The target is barrier-to-autointegration factor from Protostomia.

Target sequence: MSYNNPTTSQKHRDFTSEPMRNKSVNALPGVGGVLGERLKTSGYSKAKNVLGEYLVRDENKASFQGWMKDQVGANQKQSGDTYNSLQEYQRNFL

Starting binder: MKKYKWIEKAFKTKEDLKKFIAKNIDDIKELKFQSGESKKPDERIKSPTEDYPYALYFRVEVKQ

The predicted pose of the binder on its target:
């Protein structure tokens, strides 16, 4: 059962286990090809750009999800996955 | 031997702070955001002020 972790994805574990550096916004959990292109077009080409939006909302999940919905049309699952990954990243590295 | 120092930086807008993050996050080892609405303000942080309401308190490596 080494691969069975229903609460987190491999993408989530990959993102939260090492410094983000200049990783593409597409490296964020919840961000696939479509949302990634929309984020890049809106000026958020790197994961660190989205980290800035997370930080200024001071751990307010609903505010972050509202931003991501308004900015690129993310659904609750997508924006929730992104938020959770950034929250864990903050705990691990910041 | 590695040495670190703590830096405080305050910003007039959230946009300025986000730009700073994008430029500098790779060099920062620890970071705390604080505004006038923060629940657990750190007294070492003299910001935020009325003119500069958004603050970062962060640790960087001192180059030898």
């Amino acid at each position: 059962m080494s691969y069975n972790n229903p609460t987190t994805s491999q993408k989530h574990r990959d993102f939260t286990s090492e410094p983000m550096r200049n990783k593409s916004v597409n490296a964020l959990p919840g961000v696939g090809g479509v949302l990634g292109e929309r984020l890049k077009t809106s000026g958020y080409s790197k994961a660190k750009n989205v980290l800035g939006e997370y930080l200024v909302r001071d751990e307010n999940k609903a505010s972050f999800q509202g931003w991501m919905k308004d900015q690129v049309g993310a659904n609750q699952k997508q924006s929730g996955d992104t938020y959770n990954s950034l929250q864990e990243y903050q705990r691990n590295f910041l | 031997m590695k040495k670190y120092k703590w830096i405080e930086k305050a910003f007039k807008t959230k946009e300025d702070l986000k730009k700073f993050i994008a430029k500098n996050i790779d060099d920062i080892k620890e970071l705390k955001f604080q505004s006038g609405e923060s629940k657990k303000p750190d007294e070492r942080i003299k910001s935020p002020t009325e003119d500069y309401p958004y603050a970062l308190y962060f640790r960087v490596e001192v180059k030898q």

All structures and binding outcomes here are computational estimates, and none has been measured.

## Mutant 1: K18Y, K29T, L31V

Binder K18, in the helix, lies against target G52, E53 and V56, forming a salt bridge with E53. In the loop, K29 grazes target F93 and L31 rests on target L55. This variant is predicted to bind far worse, so the starting design remains the template. No reliable binding arrangement emerges. Losing the salt bridge may matter, but the mutations can't be separated.

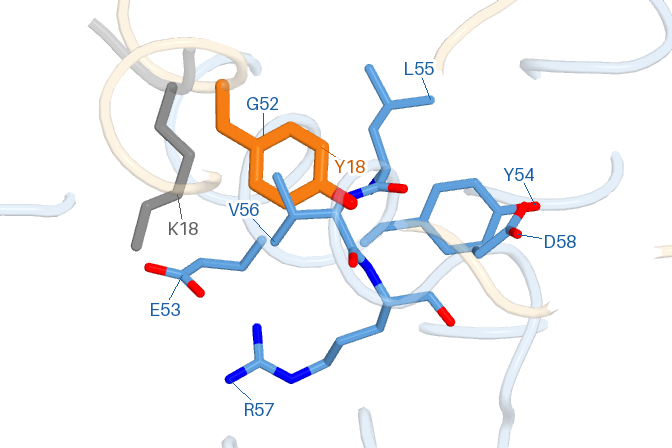
K18Y overlaid on the template's pose near target G52, E53 and V56, with the old side chain gray, the new one orange and target residues blue. Only one of the repeated predictions is pictured each time, with dashes for its possible hydrogen bonds; the text counts only contacts that most of the models share.

## Mutant 2: K14Y, I21V, D26R, L31D

Binder K14 touches target V56, I21 and L31 meet target L55, and D26 contacts target R21. In silico, these mutations should lower affinity sharply. The model can't place the binder convincingly, plausibly because D26R brings like charges together and L31D puts an acid against a hydrophobic surface.

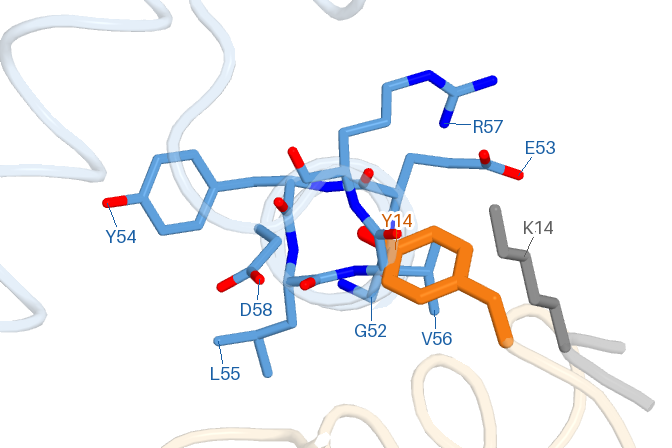
K14Y overlaid on the template's pose near target L55 and V56.

## Mutant 3: K14L, L17I, I25F, S38M

Binder K14 contacts target V56, which L17 only brushes. I25 sits against target K48 and L51, and S38 grazes target D58. Under these mutations, predicted affinity drops steeply. The complex becomes uncertain; crowding by phenylalanine is one possible cause.

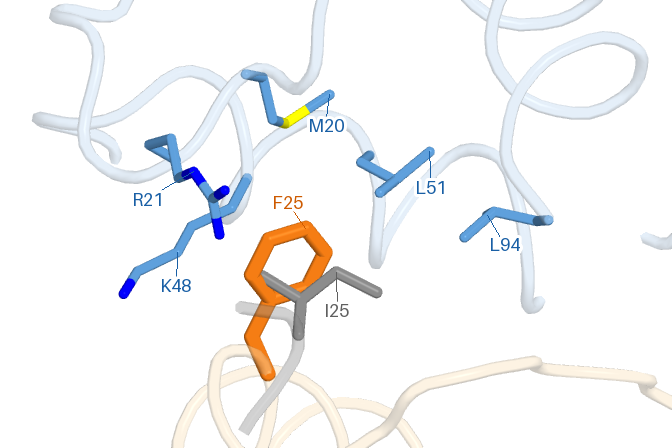
I25F with target M20, K48 and L51.

## Mutant 4: I25V, E30D, G36L

In the binder's loops, I25 touches target K48 and L51, E30 skims target L94, and G36 has no stable contact. This set is worth a look, because it improves predicted binding, and it becomes the template.

Binder V25 now meets target M20 and K48, while D30 and L31 form backbone-to-backbone hydrogen bonds with target L94. Binder I21 picks up target L51, A22 settles against target K48, and L36 remains uninvolved. The shorter side chains may let the loop seat better, though no mutation is isolated.

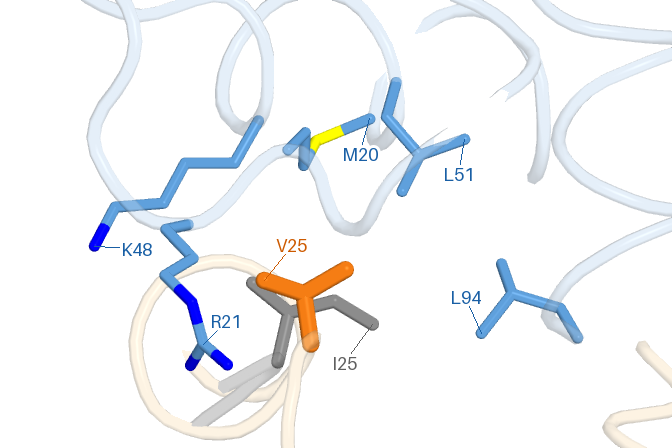
I25V with target M20, K48 and L51.

## Mutant 5: D26W

Binder D26 now forms a salt bridge with target R21 and hydrogen bonds to its backbone. According to the structural model, D26W greatly decreases binding. No dependable pose remains, probably because bulky, neutral tryptophan can't reproduce aspartate's compact polar fit.

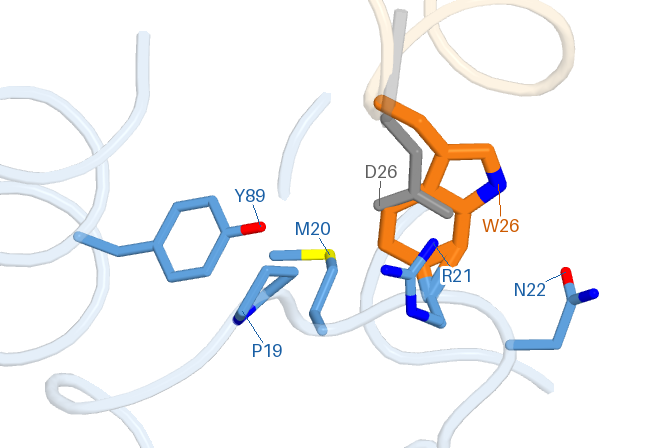
D26W with target M20, R21 and N22.

## Mutant 6: D27E, I28V, R44K, T49S

Of these binder loop residues, only I28 keeps even a light contact, with target F93 and L94. The variant is predicted to bind better and becomes the template. Contacts are essentially unchanged, so they don't explain the gain.

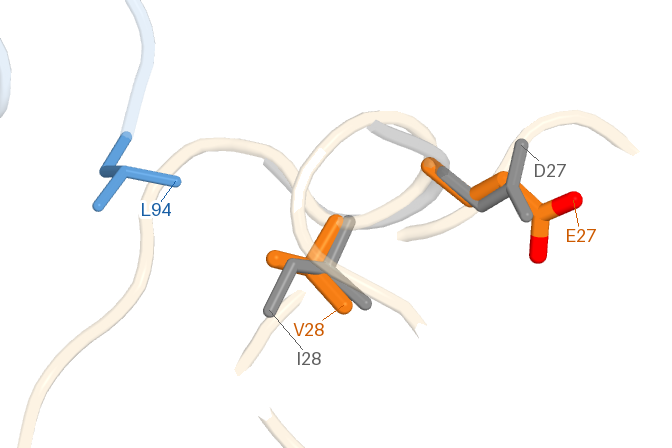
I28V and D27E with target L94.

## Mutant 7: K14L, A22W, L31N, K40D

Binder K14 touches target V56, and A22 nestles against target K48 with a backbone hydrogen bond. L31 contacts target L55 and L94, bonding to the latter's backbone, and K40 brushes target E59. In silico, this combination should lower affinity greatly. The binder's placement is unresolved. Bulk at 22 and lost hydrophobic contact at 31 are both suspects.

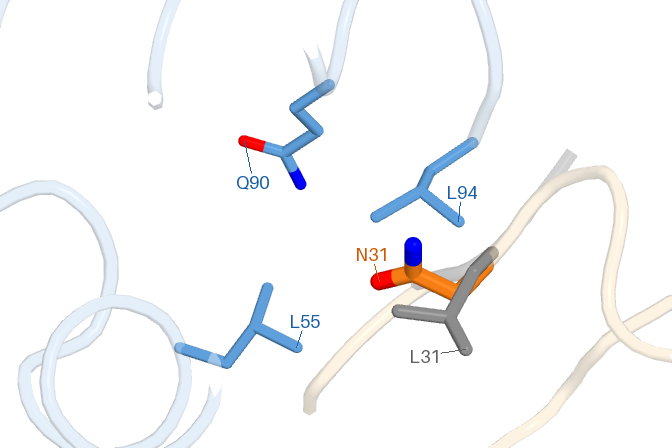
L31N overlaid on the template's pose near target L55 and L94.

## Mutant 8: K29N

Binder K29 only skims target F93 and L94. Under K29N, predicted affinity goes down. N29 skims the same residues, but binder D30 and L31 lose their backbone bonds to target L94. Position 29 therefore seems to help shape the loop for its neighbors.

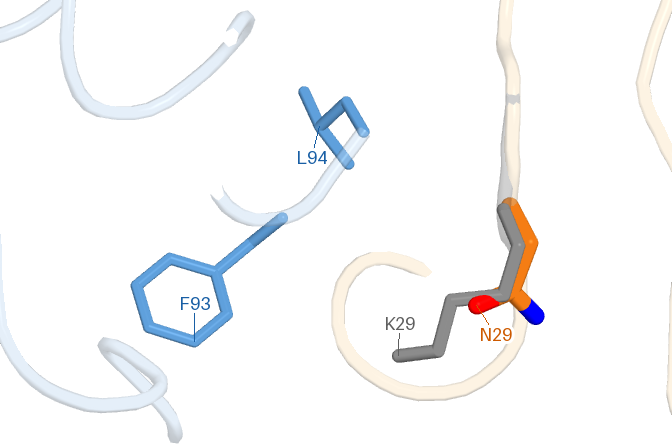
K29N with target F93 and L94.

## Mutant 9: A22E, D26R, L31V

Binder A22 meets target K48, D26 bonds to target R21's backbone, and L31 touches target L55 and L94. These mutations are instructive, because they severely impair predicted binding. No credible complex forms. Glutamate could in principle pair with target K48, but any such benefit doesn't rescue a combination that also reverses the charge facing target R21.

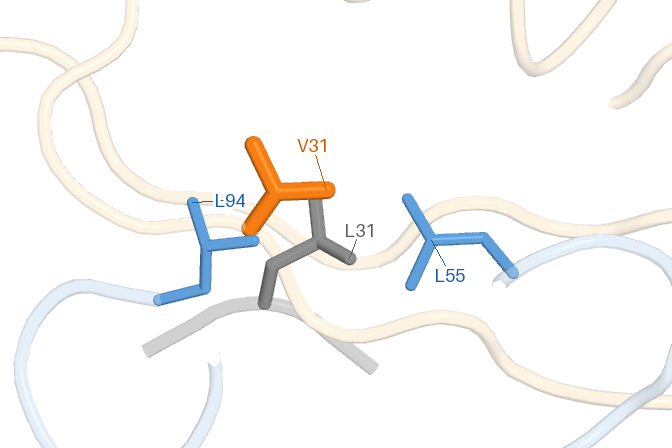
L31V overlaid on the template's pose near target L55 and L94.

## Mutant 10: K9E, A22S, D30G

Binder K9, on the first strand, has no lasting target contact. A22 and D30 bond through their backbones to target K48 and L94, respectively. According to the structural model, binding decreases drastically, leaving no trustworthy pose. Backbone bonds still depend on local shape: glycine may loosen the loop, and serine favors helices less than alanine does.

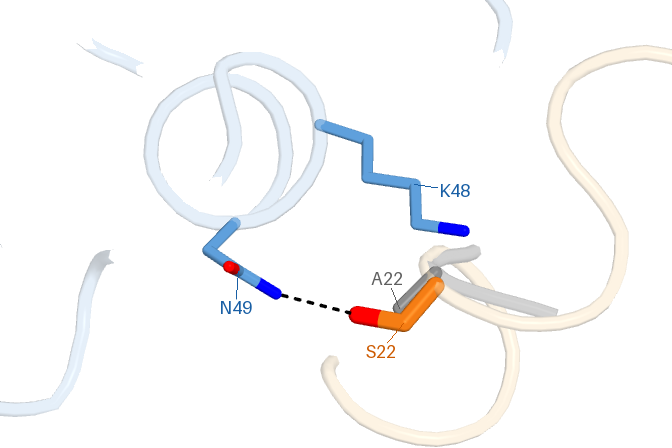
A22S with target K48 and N49.

## Mutant 11: V28Y

Binder V28 lightly touches target F93 and L94. The V28Y variant is expected to bind far worse. The model finds no convincing arrangement. Isoleucine and valine both fit here, so a large, polar-tipped ring may disrupt the loop.

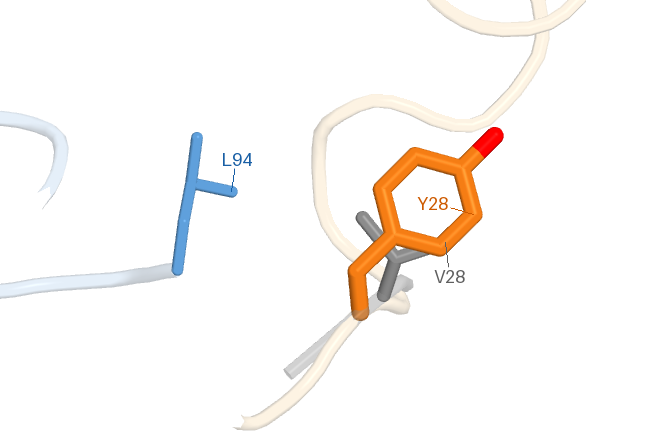
V28Y with target L94.

## Mutant 12: L17A

Binder L17, in the helix, just brushes target V56. In silico, L17A should raise affinity, and it joins the template.

A17 stays marginal, but other contacts shift. Binder I21 trades target L51 for G52, F33 trades target D58 for L55, and L31 loses its packing against target L94. Removing bulk probably lets the helix and strand settle more comfortably around target L55.

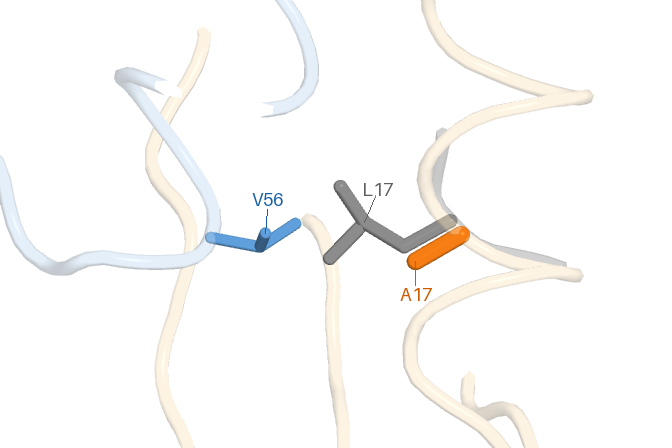
L17A with target V56.

## Mutant 13: K14M, A22Y, F33S

Binder K14 touches target V56 and hydrogen bonds to its backbone, A22 meets target K48, and F33, on the second strand, covers target L55 and V56. Under these mutations, predicted affinity plummets.

Binder M14 keeps the contact but loses the hydrogen bond, Y22 extends to target N49, and V25 loses target M20. Binder S33 leaves target V56 but hydrogen bonds to target E59 and the L55 backbone, while S35 bonds to target D58. These polar gains apparently can't replace the aromatic ring and the other lost contacts.

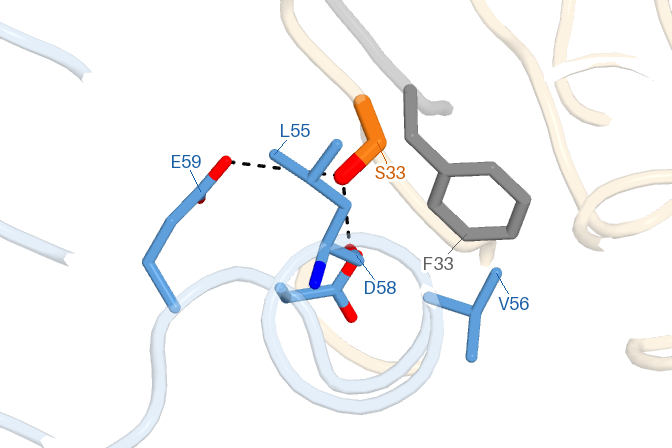
F33S with target L55, V56 and E59.

## Mutant 14: A17V, D30H, F33Y, S38Y

Binder A17 grazes target V56, D30 bonds to target L94's backbone, F33 covers target L55 and V56, and S38 brushes target D58. This set deserves a look, because it impairs predicted binding. Binder V17 touches target V56 more firmly, H30 and Y33 preserve their predecessors' contacts, and Y38 loses touch. The contacts offer no clear explanation, though renewed bulk at 17 may contribute.

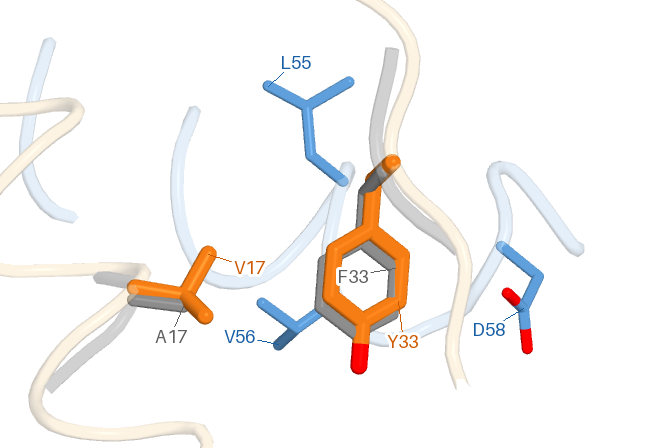
F33Y and A17V with target L55, V56 and D58.

## Mutant 15: K14R, I21P, D26Q, D30S

Binder I21 rests on target G52 and L55, while K14, D26 and D30 bond to the backbones of target V56, R21 and L94, respectively. According to the structural model, binding decreases greatly, and the pose becomes unreliable. Helix-breaking proline is a likely but unconfirmed culprit.

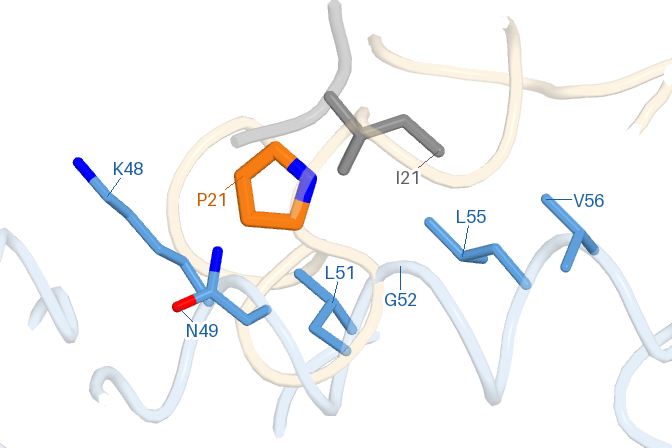
I21P overlaid on the template's pose near target G52 and L55.

## Mutant 16: K18H

Binder K18 still spans target G52, E53 and V56, with a salt bridge to E53. The K18H variant is predicted to bind far worse, and no well-defined complex remains. Histidine is shorter and mostly neutral, so this suggests that lysine's reach and charge matter, as mutant 1 also hinted.

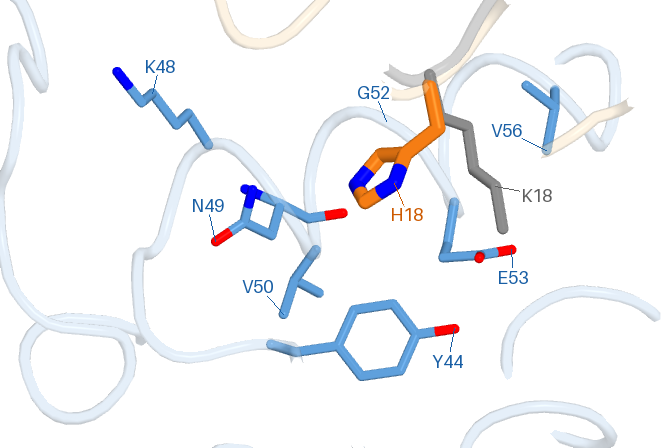
K18H with target G52, E53 and V56.

## What the predictions favor

The best design is mutant 12, carrying L17A, I25V, D27E, I28V, E30D, G36L, R44K and T49S. Its interface is confidently modeled, and its predicted binding is far better than the start's.

Final binder: MKKYKWIEKAFKTKEDAKKFIAKNVDEVKDLKFQSLESKKPDEKIKSPSEDYPYALYFRVEVKQ

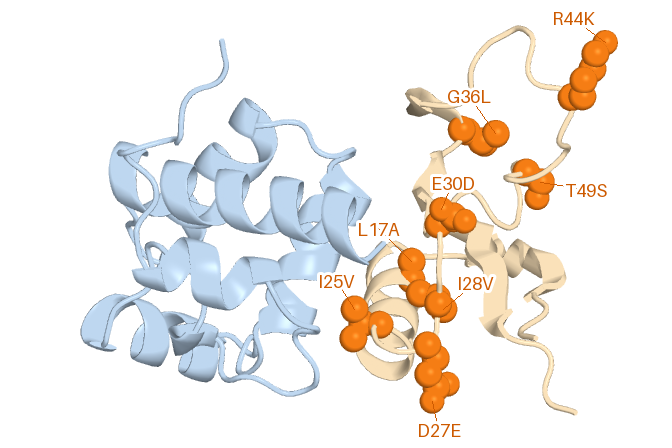
The final complex, with the target pale blue, the binder pale orange and side chains that differ from the start as orange spheres.

The predictions favor hydrophobic cover over target G52, L55 and V56, supplied by binder I21 and F33, with complementary polar residues around it. Binder K18 pairs with target E53, and D26 hydrogen bonds to target R21; single substitutions make these the best-supported polar positions. Binder K14 bonds to target V56's backbone, although it was never changed alone.

Compact side chains appear to suit binder positions 17, 22, 25 and 28. Binder A22 and V25 fit against target K48, and the loop through K29, D30 and L31 should keep the shape that lets its backbone meet target L94.

Avoid large aromatics at binder positions 26 and 28, and avoid removing the charge at 18. With less certainty, since these changes came in groups, avoid bulk at 22 and 25, positive charge at 26, proline in the helix, and small or polar replacements for L31 and F33.